Minibinder against a Sinomonas YdhG-like domain: mutations and contacts, design by design

The target is a YdhG-like domain-containing protein from Sinomonas, and the sequence below may be one domain of it. The binder is a 79-residue minibinder. Nothing here has been measured: the structures, and every statement about binding, come from computation.

Target sequence: MGSIEYGLGFTLDAIDDVELRQVQGAVLERLLDGKPMWLAAGQEGKGLTLFLNPSSQLVFKYSSAPIPDVDQRRVDVYRALIAKFGGIFINHGVVPDEDAMVDAVSEDLGTGGRAGDEGR

The site combines several kinds of surface. One target helix offers acidic Glu98 and Asp99, then Met101, Val102, Val105 and Ser106. Another carries basic Arg73 and Arg74 beside Val77, Tyr78 and Leu81. Between them lie Phe89, Ile90, Asn91 and His92, with Val94 to Pro96 close by.

Starting binder, the first baseline: MEEIIQVLRSLFEGPDSDRPALLEEFRRMFAGYPKSEWKEVIRAFFRIWKNAGPSPENESVLIDVMVVILEVKEEARRQ

Modelled complex:
Amino acid sequence: MGSIEYGLGFTLDAIDDVELRQVQGAVLERLLDGKPMWLAAGQEGKGLTLFLNPSSQLVFKYSSAPIPDVDQRRVDVYRALIAKFGGIFINHGVVPDEDAMVDAVSEDLGTGGRAGDEGR
Amino acid sequence: MEEIIQVLRSLFEGPDSDRPALLEEFRRMFAGYPKSEWKEVIRAFFRIWKNAGPSPENESVLIDVMVVILEVKEEARRQ
Repeated sequence: MGSIEYGLGFTLDAIDDVELRQVQGAVLERLLDGKPMWLAAGQEGKGLTLFLNPSSQLVFKYSSAPIPDVDQRRVDVYRALIAKFGGIFINHGVVPDEDAMVDAVSEDLGTGGRAGDEGR
Repeated sequence: MEEIIQVLRSLFEGPDSDRPALLEEFRRMFAGYPKSEWKEVIRAFFRIWKNAGPSPENESVLIDVMVVILEVKEEARRQ
């Protein structure tokens, strides 16, 4: 199991190493682009939300070496969520608006609608 | 619609050894659906995920299915 250290005293534990690798990819991409994001997580029966920005002190810790490979397809999922909602969830963080999630995934993320060419 | 919903249930309820085959089956079915019905399939998917409950395994299935959905949507957009 891997972890994310945030600041000097907080650690978000119990993250699968394979998943952590993909989360690292998406988070670093967002923050290197100079944009903030949130990260919502469930841990030990508690929900929490971290606010991340390019100045945040983050350490992605893996339980062993070598660290898992990037699966760009999974990173792309996290990127789409970050672009649409400003953040992501891990370890079943609470998702308060299920209908908004459905609408977002149902539409083309970042490209606009497909008006007028679908049969009805 | 019932057939693709059953594949989605099997992804969350069945053994991990079935996952690759079930994902490929879901991909083929979803790509074959009219775009006007995609929202209903995606709604059923999130409902099934929510009912499956929190676990690392269920989160992994969630991301795998979302990969397929986004790839199918992107392929359709380029056509």

In the starting model, binder helices 3 and 4 do most of the work. Helix 3 places Lys39, Ile42, Arg43, Phe46, Trp49 and Lys50 on the target. Helix 4 adds Glu59, Leu62, Ile63, Asp64, Met66, Val67, Leu70 and Lys73. Each design below is compared with the baseline of the moment.

1. Model output for I42V, L62F and E71K: essentially unaltered binding to the target. The baseline stays as it is. On helix 3, Ile42 lies against the target's Val102, Val105 and Ser106; Val42 keeps the two valines but loses Ser106, plausibly because its side chain is shorter. On helix 4, Phe62 stays on the target's Phe89, as Leu62 does. Glu71 only grazes Arg73, and Lys71 makes no lasting contact.

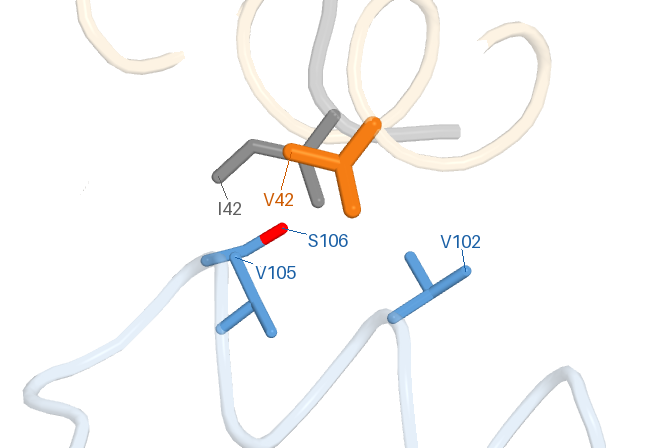
Close-up of I42V, with the old side chain in gray, the new one in orange and the target's Val102, Val105 and Ser106 in blue. In every panel, a dashed line is a polar contact in that particular model; the text goes by what most predictions agree on, which may be fewer bonds.

2. The predicted affinity of the S36H, N58L and M66L variant for the target is maintained, so the baseline is again unchanged. On helix 4, Met66 sits against the target's Val77 and Leu81; Leu66 keeps Val77 and exchanges Leu81 for Val105. One greasy side chain replaces another, which may be why little changes. Position 36 has no stable contact before or after, and position 58 has only a marginal one with His92 in both versions.

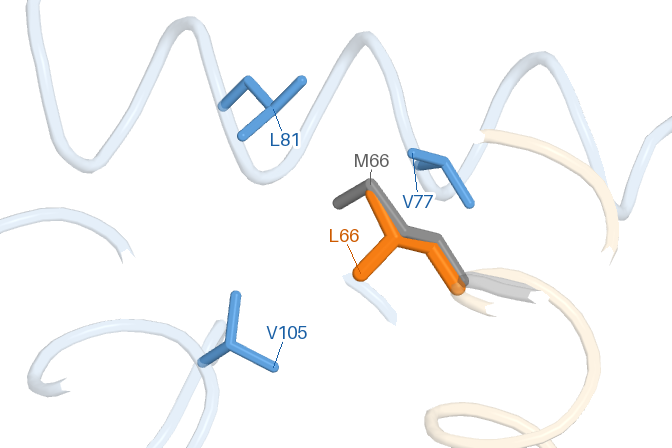
Close-up of M66L, with the target's Val77, Leu81 and Val105.

3. Within the binder, the F46R and M66F change decreases its predicted affinity for the target. The baseline is kept. Phe46, on helix 3, covers the target's Met101, Val102 and Val105, while Met66 sits on Val77 and Leu81. The new complex is not modelled with confidence, so its contacts can't be read. A likely factor is the charged arginine facing a hydrophobic patch, but M66F arrives with it and the two aren't separated.

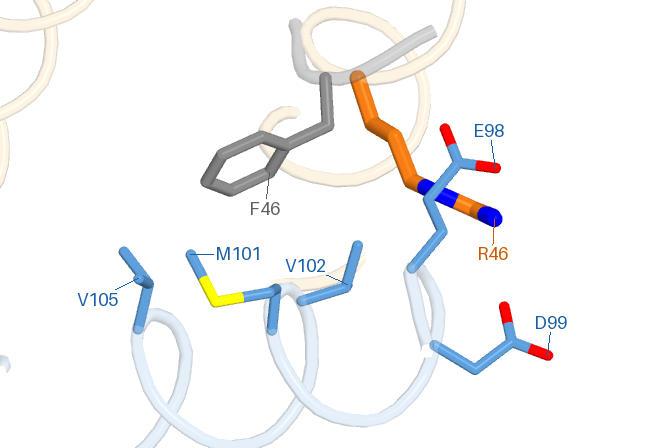
Close-up of F46R, laid onto the earlier design's pose, with the target's Glu98, Asp99, Met101, Val102 and Val105.

4. Model output for K39L, K50N and E71R: impaired binding to the target. None of the three is carried forward. In the baseline, two helix 3 lysines form salt bridges, Lys39 with the target's Asp103 and Lys50 with Glu98. Leucine and asparagine carry no charge and can't replace those bridges, which probably contributes. Glu71 has only a slight contact with Arg73. The model offers no reliable placement for the new side chains, so the blame can't be divided.

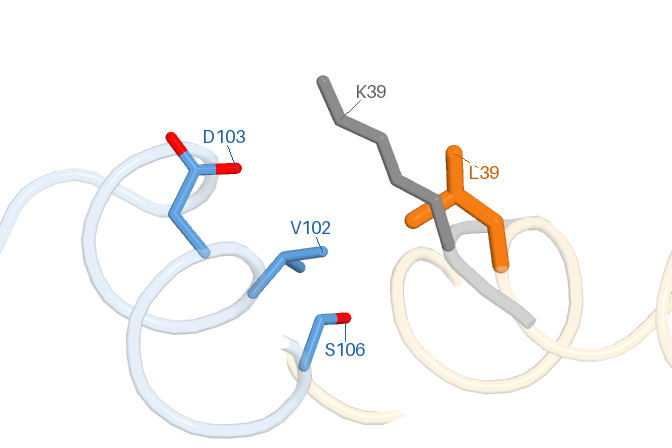
Close-up of K39L, with the target's Val102, Asp103 and Ser106.

5. The predicted affinity of the K39M, R43A and L62I variant for the target decreases, and the baseline stands. Lys39 bridges to Asp103 and touches Ser106, Arg43 lies on Val102, and Leu62 lies on Phe89. Two positive charges disappear next to an acidic stretch of the target, a plausible cost. The binding pose is too uncertain to show which mutation matters most.

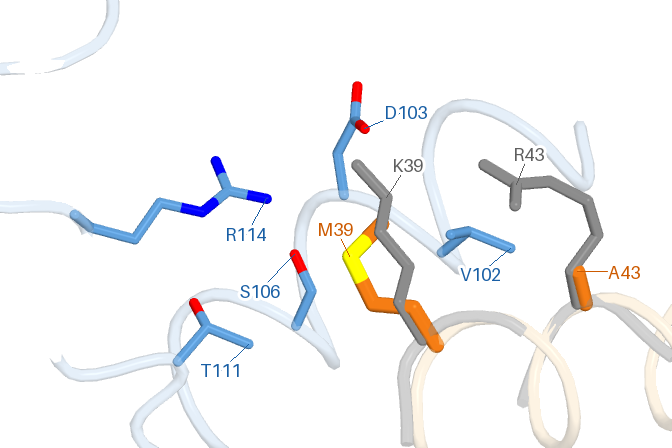
Close-up of K39M and R43A, with the target's Val102, Asp103, Ser106, Thr111 and Arg114.

6. Within the binder, the W49F, L70V and K73L change decreases its predicted affinity for the target. The baseline doesn't move. Trp49 spans the target's Phe89 and His92, Leu70 sits on Val77 and Leu109, and the Lys73 side chain hydrogen-bonds to the backbone of Ser106. Phenylalanine and valine are both smaller than what they replace, so lost contact area is a reasonable guess. With no trustworthy pose, it remains a guess.

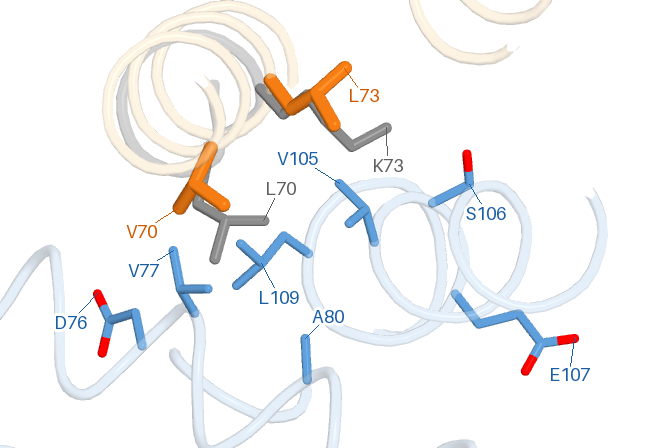
Close-up of L70V and K73L, with the target's Asp76, Val77, Ala80, Val105, Ser106, Glu107 and Leu109.

7. Model output for I69G, L70M and E71K: impaired binding to the target. The baseline is retained. These are three neighbors on helix 4: Ile69 brushes Val105, Leu70 rests on Val77 and Leu109, and Glu71 is just within reach of Arg73. Glycine has no side chain and tends to loosen helices, so I69G is a natural suspect, though no design tests it alone. The new contacts are not resolved.

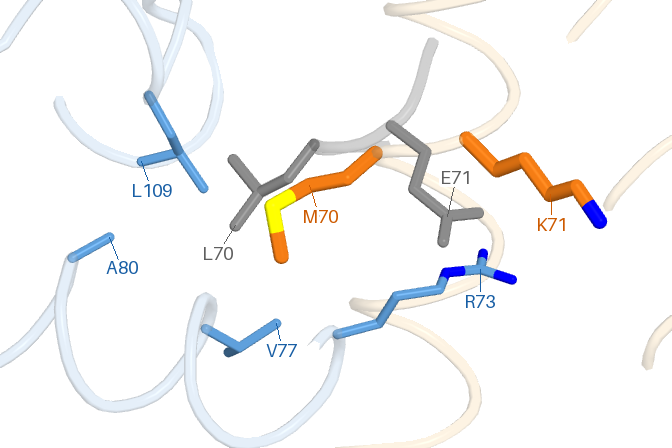
Close-up of L70M and E71K, with the target's Arg73, Val77, Ala80 and Leu109.

8. The predicted affinity of the F46M, V67Y and R77Y variant for the target decreases; the baseline remains. Phe46 covers Met101, Val102 and Val105, Val67 lies along Arg73 and Arg74, and Arg77 is only loosely near Asp108 and Thr111. Tyrosine is much bulkier than valine, so crowding at position 67 is possible, as is the loss of the aromatic ring at 46. The uncertain model can't choose between them.

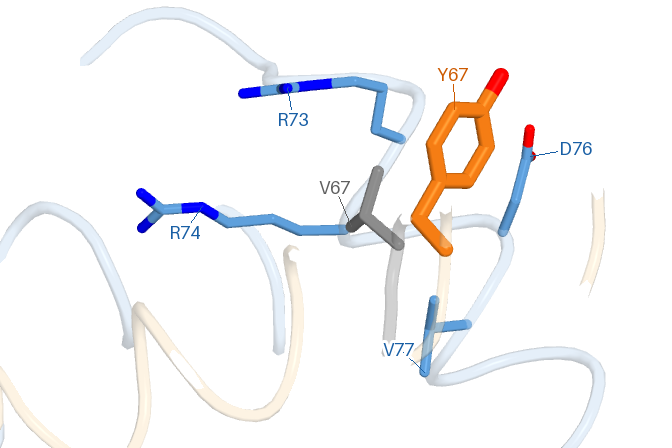
Close-up of V67Y, with the target's Arg73, Arg74, Asp76 and Val77.

9. Within the binder, the K35W, I63D and V67E change decreases its predicted affinity for the target. The baseline carries on unaltered. Lys35 has no stable target contact to lose. Ile63 sits on Arg74 and Tyr78, and Val67 on Arg73 and Arg74. Acidic side chains near two arginines sound attractive, yet the group fares worse. Perhaps the lost hydrophobic surface costs more than the charge returns, but the pose is too poorly defined to confirm it.

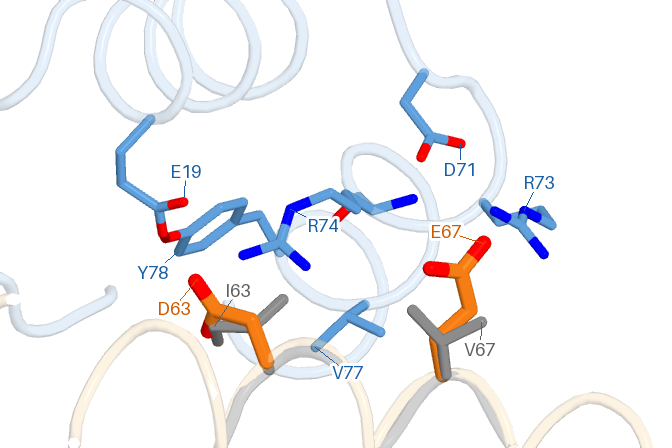
Close-up of I63D and V67E, laid onto the earlier design's pose, with the target's Glu19, Asp71, Arg73, Arg74, Val77 and Tyr78.

10. Model output for G53Q, S60K and V67Y: impaired binding to the target. No mutation is adopted. Gly53, in the loop before helix 4, comes near His92, and Ser60 comes near Arg74, both weakly. Val67 has the firmer contact, with Arg73 and Arg74. S60K brings a positive charge toward an arginine, so repulsion may contribute, alongside the bulk of Tyr67. No dependable contacts are available for the variant.

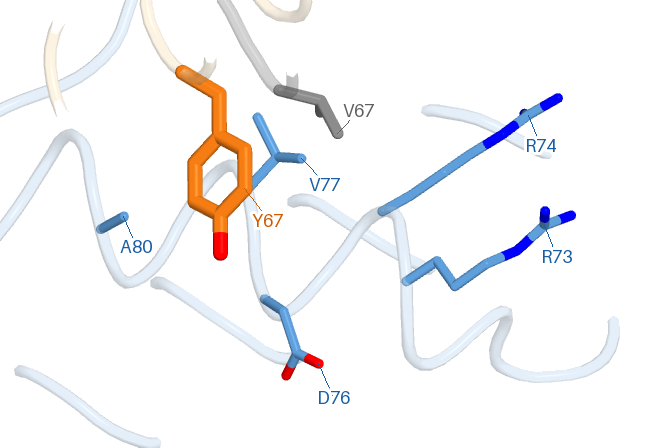
Close-up of V67Y, with the target's Arg73, Arg74, Asp76, Val77 and Ala80.

11. The predicted affinity of the K39M and E71W variant for the target decreases, leaving the baseline in place. Lys39 holds a salt bridge to Asp103 and touches Ser106; uncharged methionine can't keep that bridge, a likely part of the loss. Glu71 contributes only a faint contact with Arg73, and what Trp71 does there is unclear because the model doesn't settle.

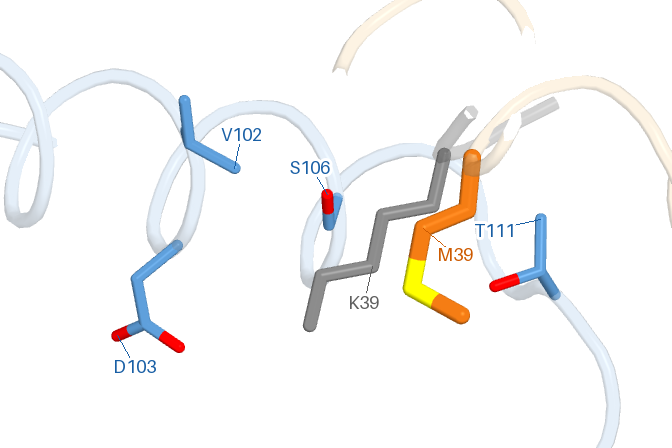
Close-up of K39M, with the target's Val102, Asp103, Ser106 and Thr111.

12. Within the binder, the K39S, W49N and K73Y change decreases its predicted affinity for the target. The baseline holds. Lys39 gives up its charge opposite Asp103, Trp49 gives up the large aromatic surface lying on Phe89 and His92, and Lys73 gives up its side-chain hydrogen bond to the Ser106 backbone. Asparagine is small and polar, a poor substitute for tryptophan, but the three effects can't be untangled without a clear pose.

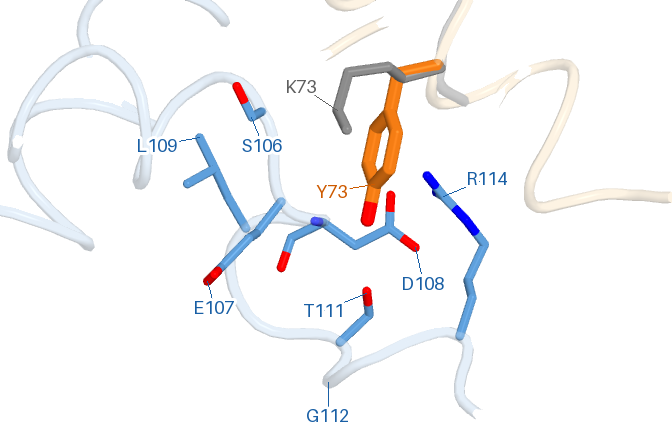
Close-up of K73Y, laid onto the earlier design's pose, with the target's Ser106, Glu107, Asp108, Leu109, Thr111, Gly112 and Arg114.

13. Model output for I42Q and K73L: greatly improved binding to the target. Both mutations enter the new baseline. Gln42 keeps Val102 but loses Val105 and Ser106. Leu73 gives up the hydrogen bond to the Ser106 backbone and lies on Leu109, a sensible hydrophobic match. Around them, Arg43 and Phe46 now contact Glu98, and Arg47 forms a salt bridge with it in place of Lys50. Phe46 loses Val105, and Lys39 loses Ser106. The gain belongs to the pair, since neither mutation is isolated.

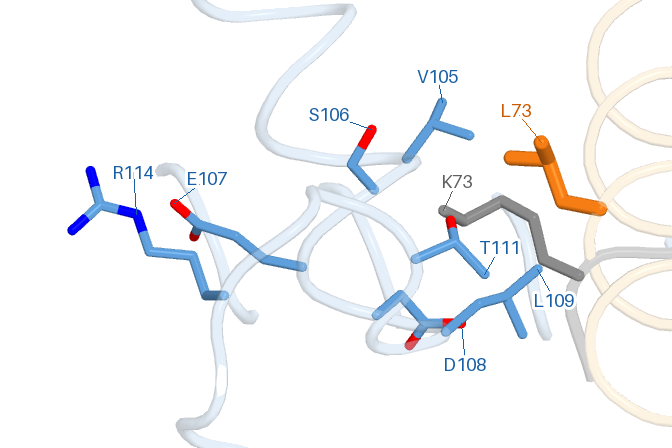
Close-up of K73L, with the target's Val105, Ser106, Glu107, Asp108, Leu109, Thr111 and Arg114.

14. The predicted affinity of the Q42I, P54H and R77I variant for the target decreases sharply. The baseline keeps Gln42, Pro54 and Arg77. Gln42 touches Val102, and Pro54, in the loop, rests on Asn91 and His92. The Arg77 side chain hydrogen-bonds to the Leu109 backbone and also lies on that residue. Isoleucine's side chain can't hydrogen-bond, so R77I probably costs something. The new pose is unreliable, and the share due to each mutation is unknown.

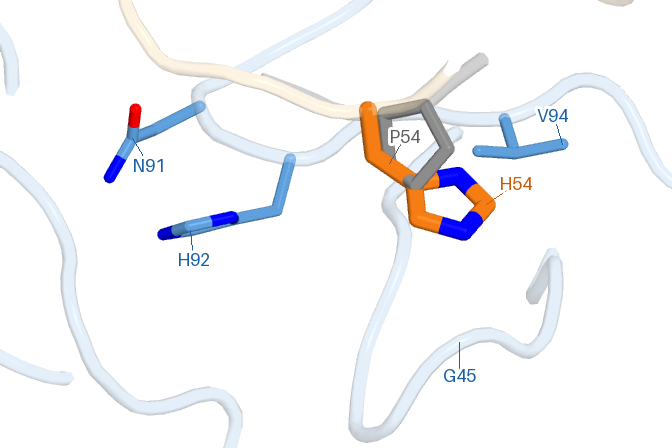
Close-up of P54H, with the target's Gly45, Asn91, His92 and Val94.

15. Within the binder, the K50L, E59V and I63M change greatly decreases its predicted affinity for the target. The baseline is left alone. Lys50 lies on Val95, and Ile63 on Arg74 and Tyr78. Glu59 sits on Ile90, and its side chain hydrogen-bonds to the Asn91 backbone. Valine's side chain can't form that bond, a plausible part of the drop, though the variant's own contacts can't be trusted.

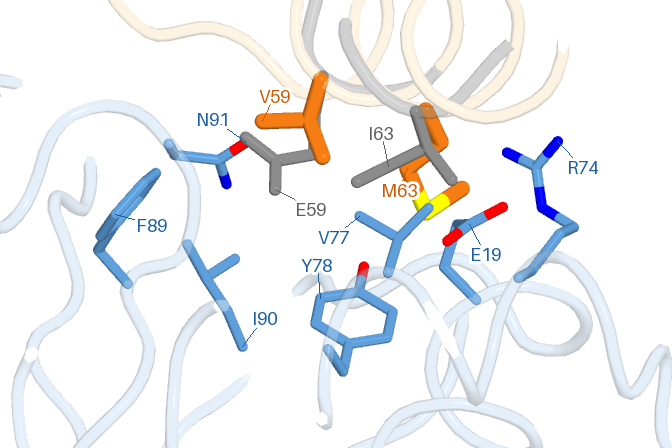
Close-up of I63M and E59V, laid onto the earlier design's pose, with the target's Glu19, Arg74, Val77, Tyr78, Phe89, Ile90 and Asn91.

16. Model output for R43F and L73Q: severely impaired binding to the target. The baseline keeps Arg43 and Leu73. This time the contacts are readable. Arg43 lies on Glu98 and bridges to Asp99; Phe43 still touches both but has no charge to pair with them, which likely hurts. Leu73 lies on Leu109, whereas the Gln73 side chain hydrogen-bonds to the Val105 backbone. Arg77 also loses its hydrogen bond to the Leu109 backbone.

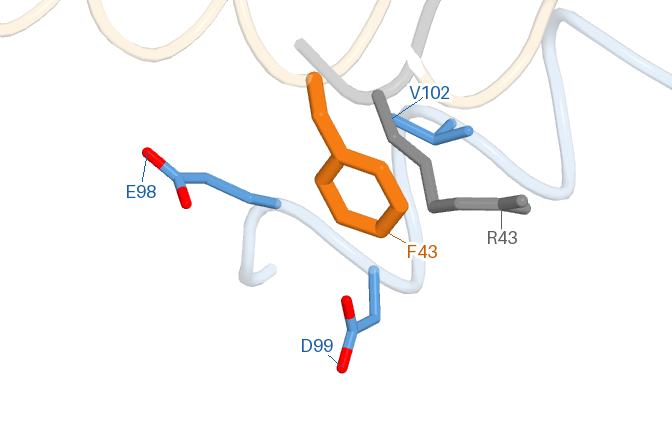
Close-up of R43F, with the target's Glu98, Asp99 and Val102.

17. The predicted affinity of the M1P, E57R and E59Q variant for the target increases, and all three mutations join the baseline. Binder positions 1 and 57 have no stable target contact before or after. Gln59 keeps Ile90 and the bond to the Asn91 backbone, and its side chain adds hydrogen bonds to Tyr78 and to the Phe89 backbone. An uncharged polar group seems to suit this spot. The backbones of Lys50 and Gly53 gain hydrogen bonds to His92, and that of Ser60 gains one to Arg74, while Trp49 loses one to His92. The contacts favor E59Q as the main contributor, but it isn't tested alone.

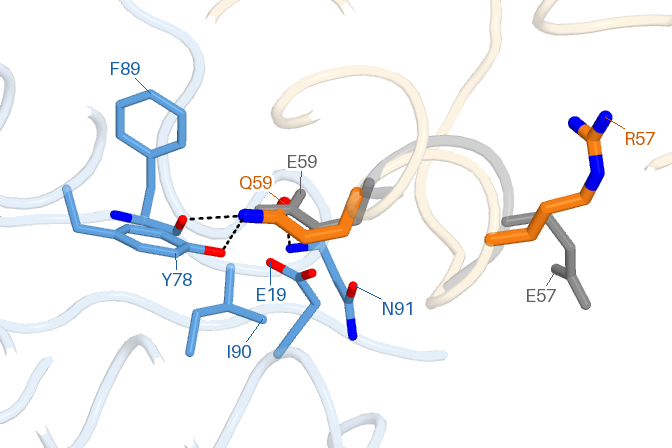
Close-up of E59Q and E57R, with the target's Glu19, Tyr78, Phe89, Ile90 and Asn91.

This last baseline is the best design overall, predicted to bind far better than the start. It carries M1P, I42Q, E57R, E59Q and K73L.

Final binder: PEEIIQVLRSLFEGPDSDRPALLEEFRRMFAGYPKSEWKEVQRAFFRIWKNAGPSPRNQSVLIDVMVVILEVLEEARRQ

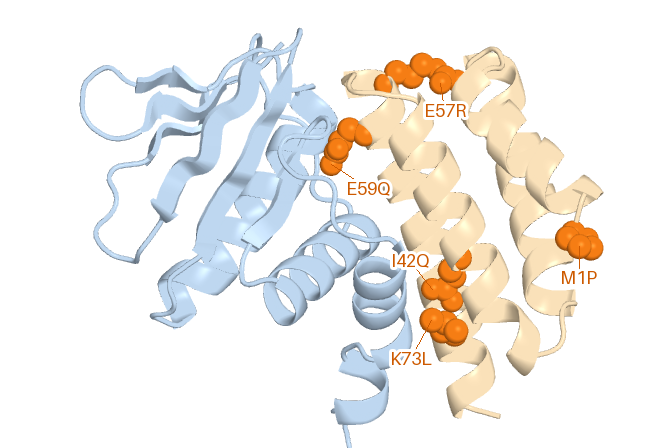
The whole final complex, with the target in pale blue, the binder in pale orange and the side chains that differ from the start as orange spheres.

What does this target want from a binder? The predictions favor positive charge facing Glu98 and Asp99: Arg47 and Arg43 pair with them in the final model, and both designs that remove Arg43 do worse, always with other mutations present. Next to that, keep Phe46 on Met101 and Val102, and Trp49 on Phe89, His92 and Val95. Replacements at either position appear only in losing groups.

On helix 4, the predictions favor hydrophobic side chains at 63, 66 and 70 around Val77, with Ile63 also reaching Tyr78. Leucine is tolerated at 66. Position 67 looks best as compact valine beside Arg73 and Arg74, since tyrosine and glutamate both turn up in losing combinations. Asp64 and Glu71 supply the negative charges that pair with Arg74 and Arg73, although E71K is harmless in one group.

Position 59 wants a side chain that can hydrogen-bond along Phe89 to Asn91; glutamine looks better than glutamate, and valine looks poor. Gln42 and Leu73 work as a pair, but K73L also sits in a losing group, so don't treat it as a sure gain by itself. Be careful with Lys39 too: every replacement loses in company, yet its bridge to Asp103 is absent from the final model. Above all, the predictions advise against stripping charge opposite the acidic helix or trimming the aromatic residues beside it.